Mutations in an antibody Fv directed at the acetolactate synthase 2 small subunit

The target is the acetolactate synthase 2 small subunit from Echinimonadaceae, possibly a single domain of it.

Target, whose residues are cited without a chain label: MTTSAQSTASQAGQQHTISIEAQDRPATVERLLRVIRHRGYRLCRMAVESSQEDERIALSVTVASDKSVVLLQNQLSKLVDVSSVEITSAETNPLRISA

Starting Fv, with VH and VL each numbered sequentially: VH: QVQLQESGPGLVKPSETLSLTCTVSGGSVSSSDYDWGWIRQPPGKGLEWIGSIYDGSNTHYNPSLKSRVTISVDTSKNQFSLKMNSMTAADTAVYYCARGLPDYLTGSKEDKEEPTAYWGQGTLVTVSS VL: QSALTQPPSVSGAPGQRVAISCTGSSANIGILQDVHWYQQLPRTAPKLLIYGNSKRPSGVPDRFSGSQSGTSASLVITGLQPEDEADYFCQSSVFFSSVEVFGTGTKVTVL

Modelled complex:
């Protein structure tokens, strides 16, 4: 009895996970979401961790698009409340290829 | 230094399709920072946003016009275009193409370059039989 | 689709102060979105006058100022001059739909 586990590569909109560090101010999350959706990236997953004591927020956002995620990284980095935007390629199984 | 110029017919018959083109110089229609849009102004009246295209593919339209409007980009000619179906006399207006301001401008970090909006000179389109 | 509401006209003598209101709702004016202002001289395309609620592009005199509070914005012209006679439009967007909205327009008359 043989089981063939087959990884099917999705070709519609490659997925990327982005780690965002930001100040937790009014409208911070809304502006991030506006930038993502206005530019046509499809939001697949979002996780948010906040700390009231240091007024900071960490987001893990997975988006799908046929556009470069580096373009999105650049746009999110322009927001004044955003401290860092990192594209995560080592921790996600869907993205194993450097590019 | 960015300049925009509308081109297309000045006269359109009722029920026909308007087709306008905006030629961009001094910048790229493919820029990731800006929306490229169409605005119209009926004679003696106010400005009405028609729609915009972002990154050559993502479009946003005025809901009242959405059913008959298409905006597209030709990156090889550095142009973007408006098609508007089913024209009527109420569509007589000056049509402007424009580069809008960045959508992230509120809350943006200090820029080294001042953001600007650029408008074309406008072209009068008359809908008449 | 709702426009932002502006008075149809305001007037003032040279040297006076005029103010133009731009009234919206929480969907299009507030902490989430900027208000921009355009000056349209007769038979010309609109020109950006104020962006980001209160910032002036290079070349715009400091007698023009903008502000935003609550769901309203205001353009103020101090030291009114004859060349300020024009139409003025505010602009913002409906934040979550990315629909752009202009104000109804205000004609400034210099007496």
């Amino acid at each position: 009895m043989t089981t063939s586990a087959q990884s099917t590569a999705s070709q519609a909109g490659q997925q990327h996970t982005i780690s965002i560090e930001a100040q937790d101010r009014p409208a911070t999350v809304e502006r991030l979401l506006r930038v993502i959706r206005h530019r046509g990236y499809r939001l697949c997953r979002m996780a948010v961790e906040s700390s009231q004591e240091d007024e900071r927020i960490a987001l893990s956002v997975t988006v799908a698009s046929d556009k470069s995620v580096v373009l999105l990284q650049n746009q999110l980095s322009k927001l004044v409340d955003v401290s860092s935007v990192e594209i995560t390629s080592a921790e996600t199984n869907p993205l194993r290829i450097s590019a | 230094q960015v300049q925009l110029q509308e081109s297309g017919p000045g006269l359109v018959k009722p029920s026909e399709t308007l087709s306008l083109t905006c030629t961009v110089s001094g910048g790229s229609v493919s820029s990731s920072d800006y929306d490229w849009g169409w605005i119209r102004q009926p004679p003696g009246k106010g400005l009405e946003w028609i729609g915009s295209i972002y990154d050559g593919s993502n479009t946003h339209y005025n809901p009242s016009l959405k059913s008959r409007v298409t905006i597209s980009v030709d990156t090889s000619k550095n142009q973007f275009s408006l098609k508007m179906n089913s024209m009527t006399a109420a569509d007589t207006a000056v049509y402007y193409c424009a580069r809008g301001l960045p959508d992230y401008l509120t809350g943006s970090k200090e820029d080294k370059e001042e953001p600007t909006a650029y408008w074309g000179q406008g072209t009068l389109v008359t809908v008449s039989s | 689709q709702s426009a932002l509401t502006q008075p149809p006209s305001v007037s003032g003598a040279p040297g006076q102060r005029v103010a133009i209101s731009c009234t919206g709702s929480s969907a299009n004016i507030g902490i989430l979105q900027d208000v921009h202002w355009y000056q349209q001289l007769p038979r010309t395309a609109p020109k950006l006058l104020i962006y980001g609620n209160s910032k002036r592009p290079s070349g715009v005199p400091d007698r023009f100022s903008g502000s935003q509070s609550g769901t309203s914005a205001s353009l103020v012209i101090t030291g009114l001059q004859p060349e300020d006679e024009a139409d003025y439009f505010c602009q913002s967007s409906v934040f979550f739909s990315s629909v752009e909205v202009f104000g109804t327009g205000t004609k400034v008359t210099v007496l």

All structures and outcomes described here are computed, and no statement about binding has been tested by experiment.

The first step takes the starting Fv as its template and changes H to L at VH position 60 and I to W at VL position 31. VH H60 hydrogen-bonds to the side chain and backbone of target H38, while VL I31 lies against P26 and bonds through its backbone to R31. The pair is predicted to diminish binding, and the template is kept. The variant cannot be placed reliably on the target. Leucine lacks the polar ring of histidine and tryptophan may be too bulky, but either could be responsible.

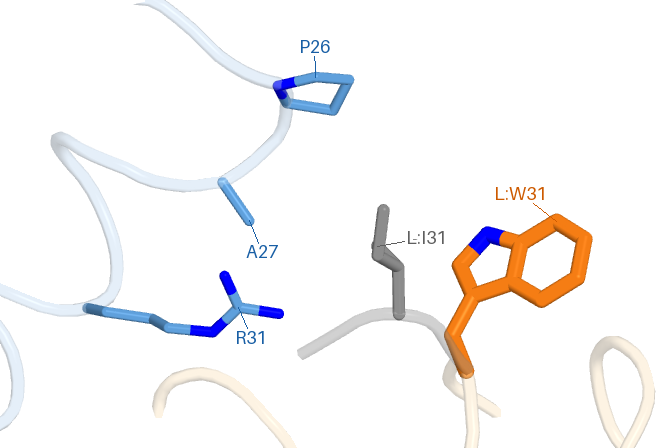
I to W at VL 31 near target P26, A27 and R31, overlaid on the earlier pose, with the old side chain gray, the new one orange and target residues blue. Throughout, dashed lines are the polar contacts of just the one model drawn; the discussion ignores those that don't recur across predictions.

Step 2 changes N to I at VH position 58 and S to D at VL position 98. VH N58 touches target R39 and bonds to the H38 backbone, and VL S98 also bonds to H38. The predicted effect is neutral, so neither is retained. VL D98 adds salt bridges to R34 and R37, and VH I58 meets G40 and K67. However, VH positions 58 and 60 lose their hydrogen bonds to H38, which may cancel the gain.

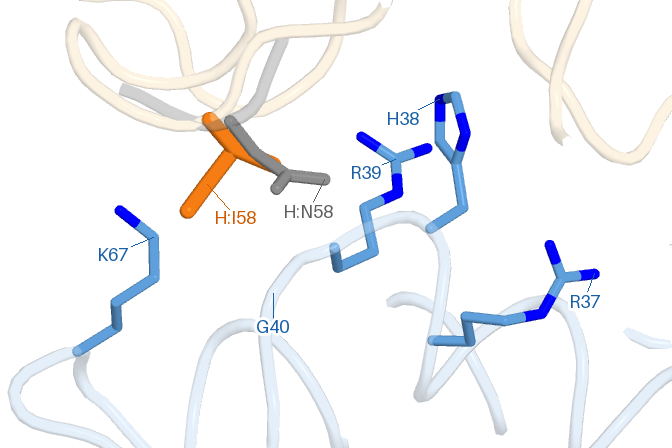
N to I at VH 58, with target H38, R39, G40 and K67.

Step 3 pairs S to D at VL position 98, beside target H38, with G to Y at VH position 107, where glycine makes a backbone-to-backbone hydrogen bond with V80. Predicted binding is essentially unchanged, and the template stands. The tyrosine keeps that bond and rests against R31 and V80, while the aspartate again bridges R34 and R37. The contacts do not explain why these additions bring no benefit.

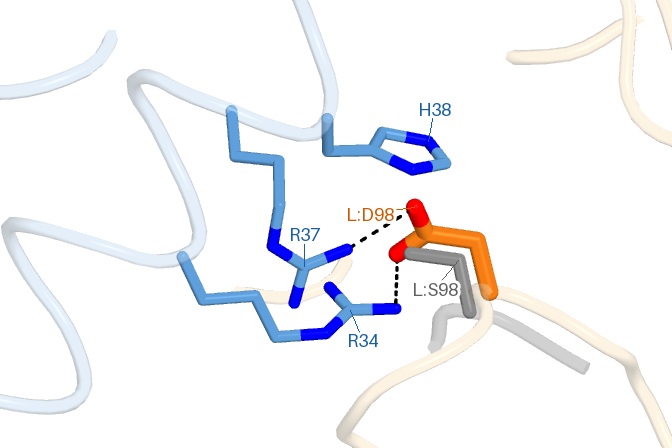
S to D at VL 98, with target R34, R37 and H38.

Step 4 combines N to Q at VH position 58, G to Y at VH position 107 and S to D at VL position 98. The original residues contact target H38 and R39, V80, and H38, respectively. This combination is predicted to boost binding and becomes the template. VH Q58 lies along R39 and G40, VH Y107 covers R31, and VL D98 forms both salt bridges. Only the glutamine separates this variant from step 3, so it makes the difference in this background. Its extra length may seat the loop better, as VH Y54 and VH D55 now lean against K67.

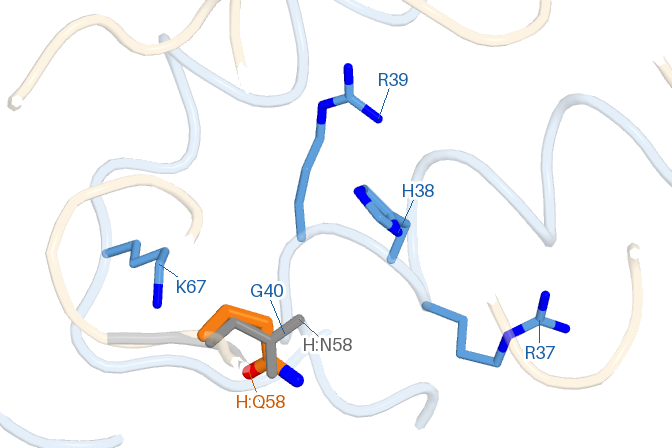
N to Q at VH 58, with target H38, R39, G40 and K67.

Step 5 introduces K to R at VH position 109, S to K at VL position 93 and F to L at VL position 95. VH K109 bonds to the target backbone at S77, K78 and V82, VL S93 grazes R34, and VL F95 covers E30 and R34, with a backbone bond to R37. The set is predicted to be deleterious and is discarded. The arginine preserves most of the lysine's contacts, but VL L95 only brushes R34. Loss of the aromatic surface is a plausible cause, as is the positive charge of VL K93 near R34.

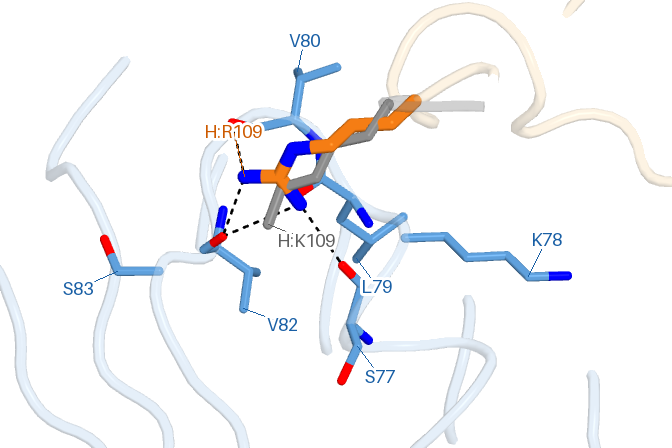
K to R at VH 109, with target S77 through V80 and V82.

Step 6 alters VH alone: Q to I at position 58, Y to F at position 104 and E to Y at position 110. VH Q58 touches target R39 and G40, VH Y104 touches V35 and L79 and bonds to Q75, and VH E110 scarcely reaches K78. The mutations are predicted to be neutral and are not adopted. VH F104 gives up the Q75 bond but adds R31 and R34, VH I58 adds K67, and VH Y110 finds no stable partner. The hydroxyl at VH 104 therefore appears dispensable.

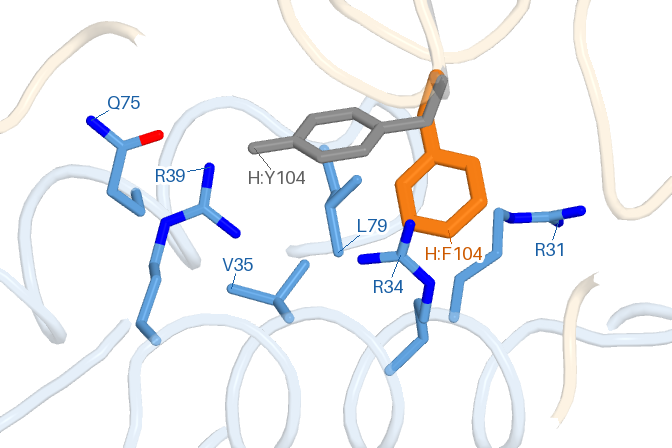
Y to F at VH 104, with target R31, R34, V35, Q75 and L79.

In step 7, the mutations are Y to N at VH position 54, which rests on target R39 and K67, and F to W at VL position 96, which hardly meets R37. No appreciable change in binding is predicted, leaving the template in place. VH N54 bonds to the H38 backbone, and VL W96 reaches E30 and makes a backbone bond to R37. These gains may be offset by lost bonds from VH D33 to Q75 and VH S57 to K67.

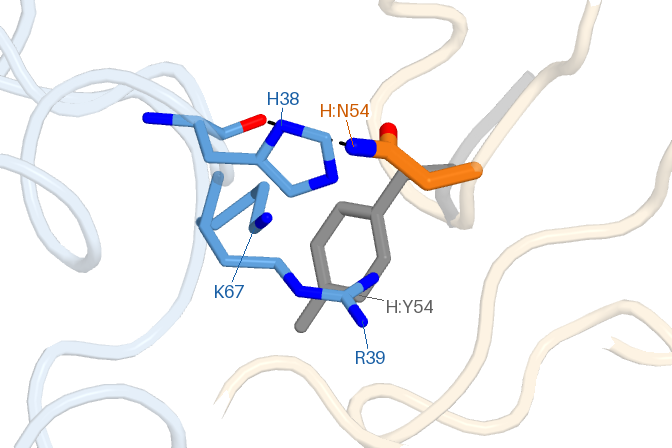
Y to N at VH 54, with target H38, R39 and K67.

Step 8 makes Y to F at VH position 104, Y to D at VH position 107 and D to A at VL position 98. The tyrosines contact target V35, Q75 and L79, and R31 and V80, respectively, while the aspartate engages R34, R37 and H38. Binding is predicted to diminish, so the variant is dropped. VH F104 still touches V35 and L79, and VH D107 gains a salt bridge to R31, but VL A98 is left with a faint contact to H38. Losing the charge pairs at VL 98 probably outweighs those formed elsewhere.

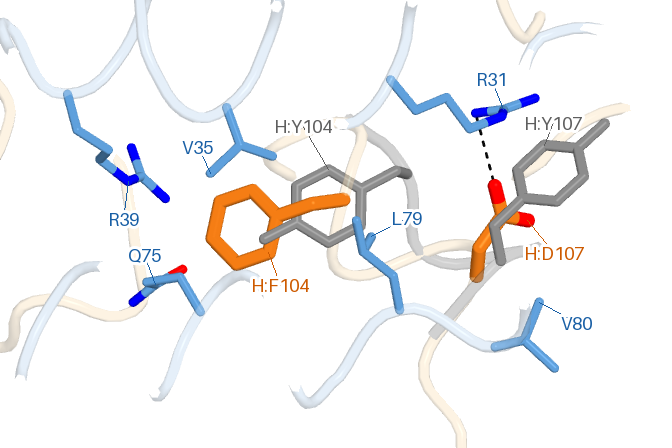
Y to F at VH 104 and Y to D at VH 107, with target R31, V35, Q75, L79 and V80.

Step 9 changes Y to G at VH position 107, S to P at VH position 108 and D to S at VL position 98. The tyrosine contacts target R31 and V80, the serine skims K78 and V80, and the aspartate bridges R34 and R37. These mutations are predicted to be deleterious and are set aside. VH P108 settles against V80, but VH G107 no longer makes its backbone bond there, perhaps because proline constrains the loop. VL S98 holds H38 but forfeits both salt bridges.

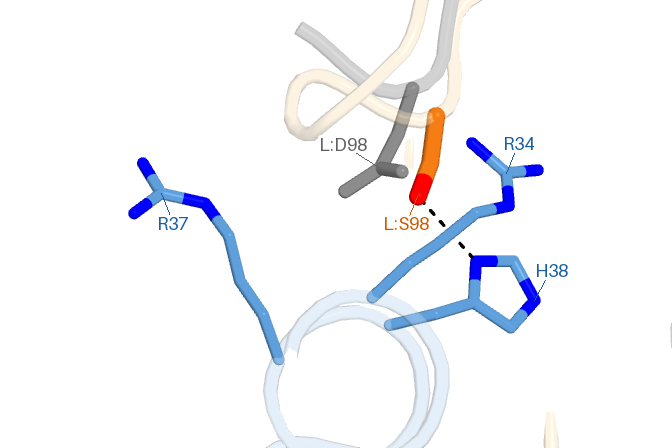
D to S at VL 98, with target R34, R37 and H38.

Step 10 tests, all in VH, Q to S at position 58, D to W at position 103 and S to V at position 108. In the template these touch target R39 and G40, form a salt bridge with R34, and lightly contact K78 and V80, respectively. The prediction is diminished binding, and the template remains. VH S58 bonds to K67 and the R39 backbone, and VH V108 stays peripheral. VH W103 spreads over R31, R34 and V35, while VH Y104 loses V35. The indole may crowd its neighbor as well as removing a useful charge.

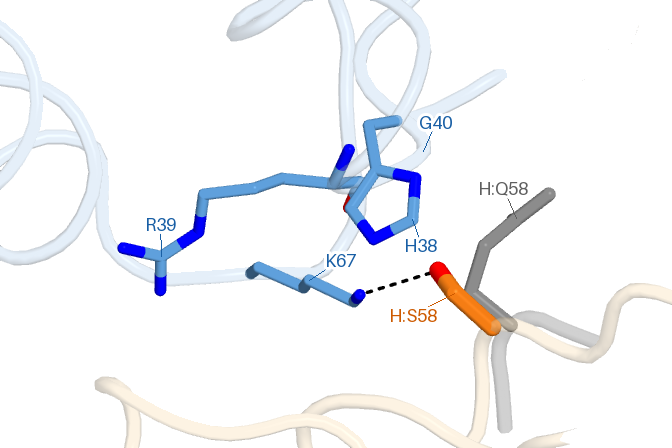
Q to S at VH 58, with target R39, G40 and K67.

Step 11 is confined to VL, with F to Q at position 96, marginally in contact with target R37, and D to S at position 98, paired with R34 and R37. The pair is predicted to be deleterious and is not kept. VL Q96 remains marginal, VL S98 retains only H38, and VL F95 slips away from E30. As in steps 8 and 9, the missing carboxylate is a likely cause, although it is never removed alone.

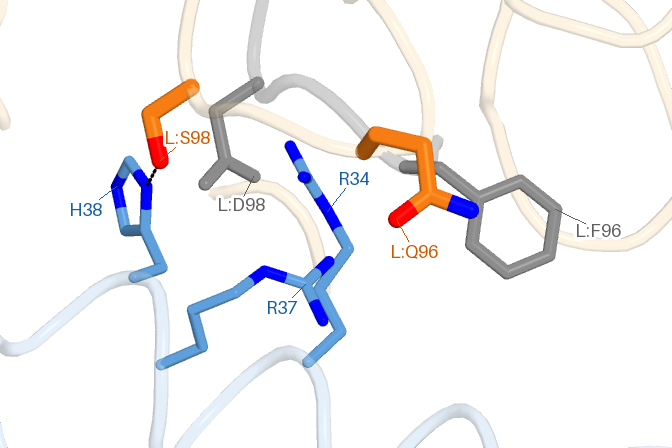
D to S at VL 98 and F to Q at VL 96, with target R34, R37 and H38.

Step 12 brings three mutations to VH: S to K at position 32, D to Y at position 33 and D to S at position 103. VH S32 touches target L71, VH D33 bonds to Q75 and pairs with K78, and VH D103 pairs with R34. Together they are predicted to diminish binding, and none is carried forward. VH K32 keeps L71 and adds a backbone bond to Q75, VH Y33 makes only a backbone bond to R39, and VH S103 has no lasting contact. Removing two acids and adding a base presumably suits this positively charged surface poorly.

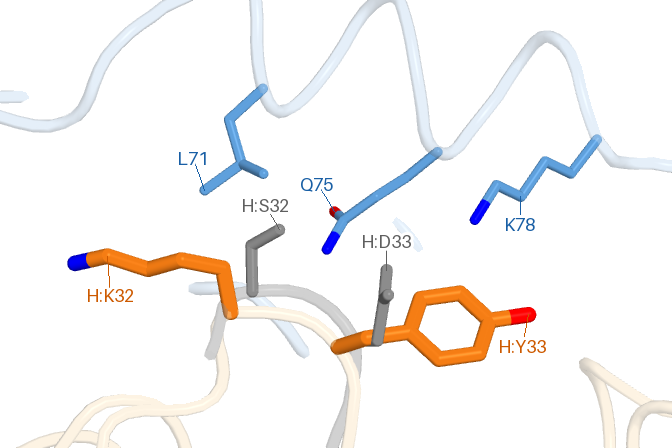
D to Y at VH 33 and S to K at VH 32, with target L71, Q75 and K78.

Step 13 comprises D to N at VH position 33, S to G at VH position 57 and F to K at VL position 95. The aspartate engages target Q75 and K78, the serine bonds to K67, and the phenylalanine covers E30 and R34. A deleterious effect is predicted, so the template persists. VH N33 stays near both partners without bonding to them, VH G57 loses its hydrogen bond, and VL K95 disengages. The similar size of asparagine suggests that charge matters at VH 33, though all three losses could contribute.

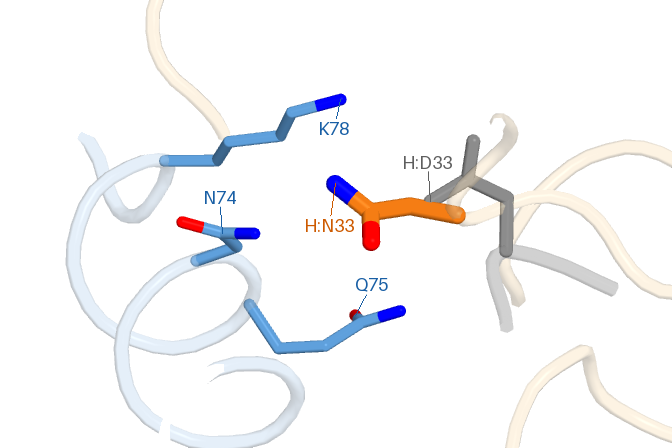
D to N at VH 33, with target N74, Q75 and K78.

Step 14 changes D to T at VH position 33, K to R at VH position 109 and L to I at VL position 32. These contact target Q75 and K78, the stretch from S77 to V82, and A27 and E30, respectively. The variant is predicted to diminish binding and is discarded. VL I32 keeps its contacts, but VH T33 only grazes R39 and K78, and VH R109 has no steady partner. Because arginine did fit in step 5, its detachment here may reflect the loss of the K78 salt bridge from VH 33.

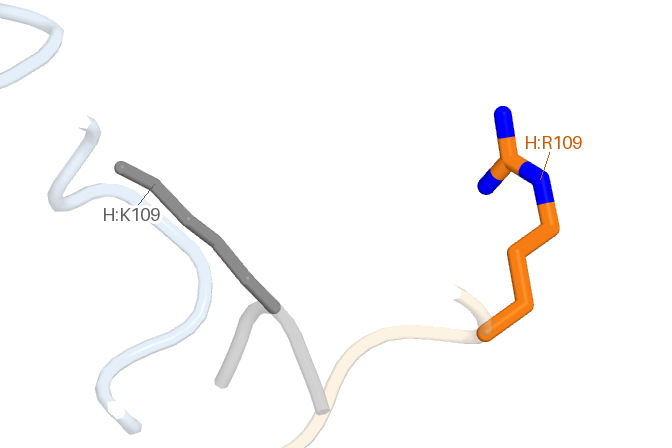
K to R at VH 109, with the earlier binder overlaid on the new pose and no target residue near enough to draw.

Step 15 joins Y to V at VH position 54, which lies against target R39 and K67, with Y to F at VH position 104, which contacts V35, L79 and Q75. The pair is predicted to be beneficial and becomes the template. VH V54 nestles against H38 and R39, and VH F104 sits among R31, R34, V35 and L79. VH D55 gains a salt bridge to R39, possibly because valine leaves more room, and VH S32 bonds to R39 and Q75. The phenylalanine brought no net gain in steps 6 and 8, and the valine is not tested alone, so the credit belongs to the combination.

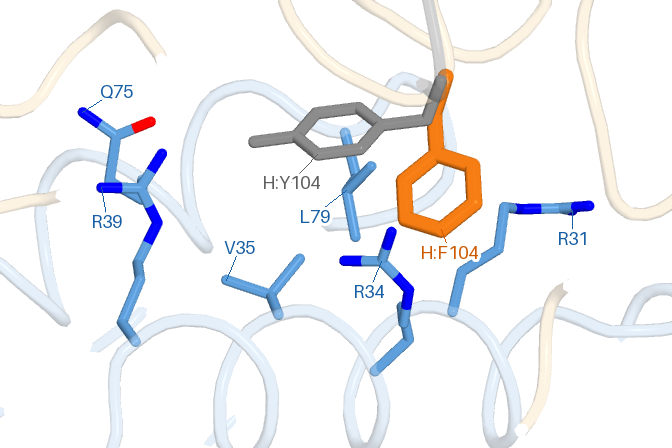
Y to F at VH 104, with target R31, R34, V35, Q75 and L79.

Step 16 makes D to Q at VH position 55, which bridges target R39 and K67, and Y to E at VH position 107, which covers R31 and bonds to V80. Predicted binding diminishes, and the template is retained. VH Q55 touches both basic residues but cannot form salt bridges. VH E107 makes only slight contact with K78 and V80, and VH K109 loses its bonds to S77 and K78. Both the missing charge and a loosened CDR-H3 may contribute.

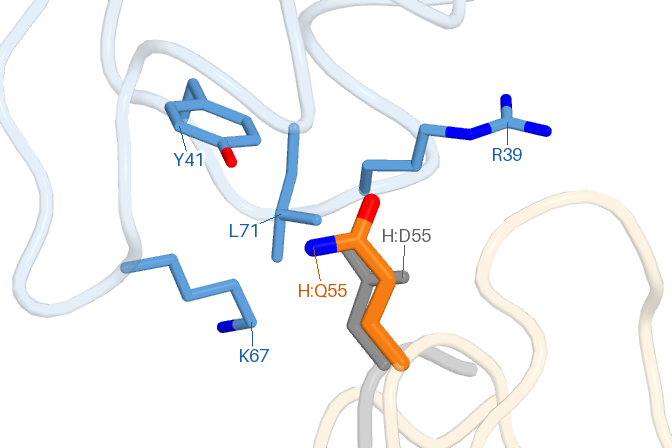
D to Q at VH 55, with target R39, Y41, K67 and L71.

Step 17 introduces D to E at VH position 55, paired with target R39 and K67, and S to E at VH position 57, now only loosely near K67. The result is predicted to be neutral, and the template is unchanged. VH E55 preserves both salt bridges, while VH E57 touches K67 without forming one. With step 16, this suggests that charge matters more than length at VH 55.

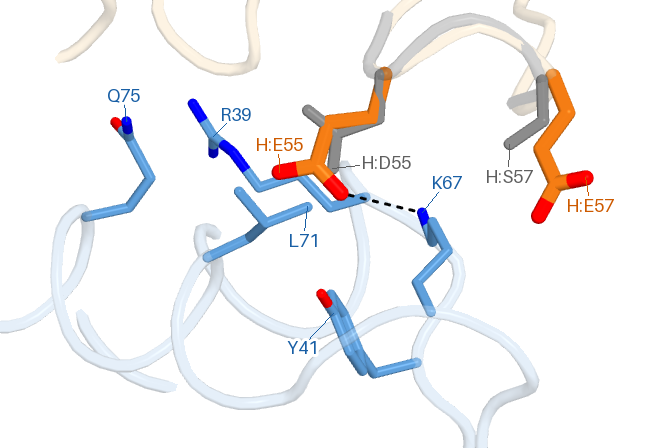
D to E at VH 55 and S to E at VH 57, with target R39, K67 and Q75.

The best design is thus that of step 15, carrying VH V54, VH Q58, VH F104, VH Y107 and VL D98. It is predicted to bind far better than the starting Fv, although its modelled interface is only moderately confident.

Final Fv: VH: QVQLQESGPGLVKPSETLSLTCTVSGGSVSSSDYDWGWIRQPPGKGLEWIGSIVDGSQTHYNPSLKSRVTISVDTSKNQFSLKMNSMTAADTAVYYCARGLPDFLTYSKEDKEEPTAYWGQGTLVTVSS VL: QSALTQPPSVSGAPGQRVAISCTGSSANIGILQDVHWYQQLPRTAPKLLIYGNSKRPSGVPDRFSGSQSGTSASLVITGLQPEDEADYFCQSSVFFSDVEVFGTGTKVTVL

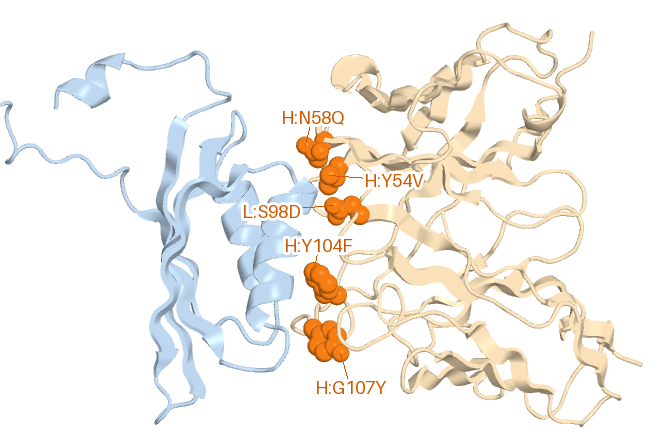
The final complex, with the target pale blue, the binder pale orange and side chains that differ from the start as orange spheres.

Against this target, the predictions favor acidic side chains facing the basic residues: VL D98 at R34 and R37, VH D103 at R34, VH D33 at K78, and aspartate or glutamate at VH 55 between R39 and K67. They also favor aromatic rings at VH 104, near V35 and L79, at VH 107, over R31, and at VL 95, over E30 and R34. Compact valine at VH 54 and glutamine at VH 58 suit the region from H38 to G40. VH D35 and VH H60 supply hydrogen bonds to H38, while VH K109 and the backbone of VH 107 fasten the stretch from S77 to V82. Since the mutations were tested in groups, these preferences are inferences. The predictions argue against neutralizing the acids, removing the rings, loosening the backbone bonds around V80, or adding positive charge beside the target's arginines and lysines.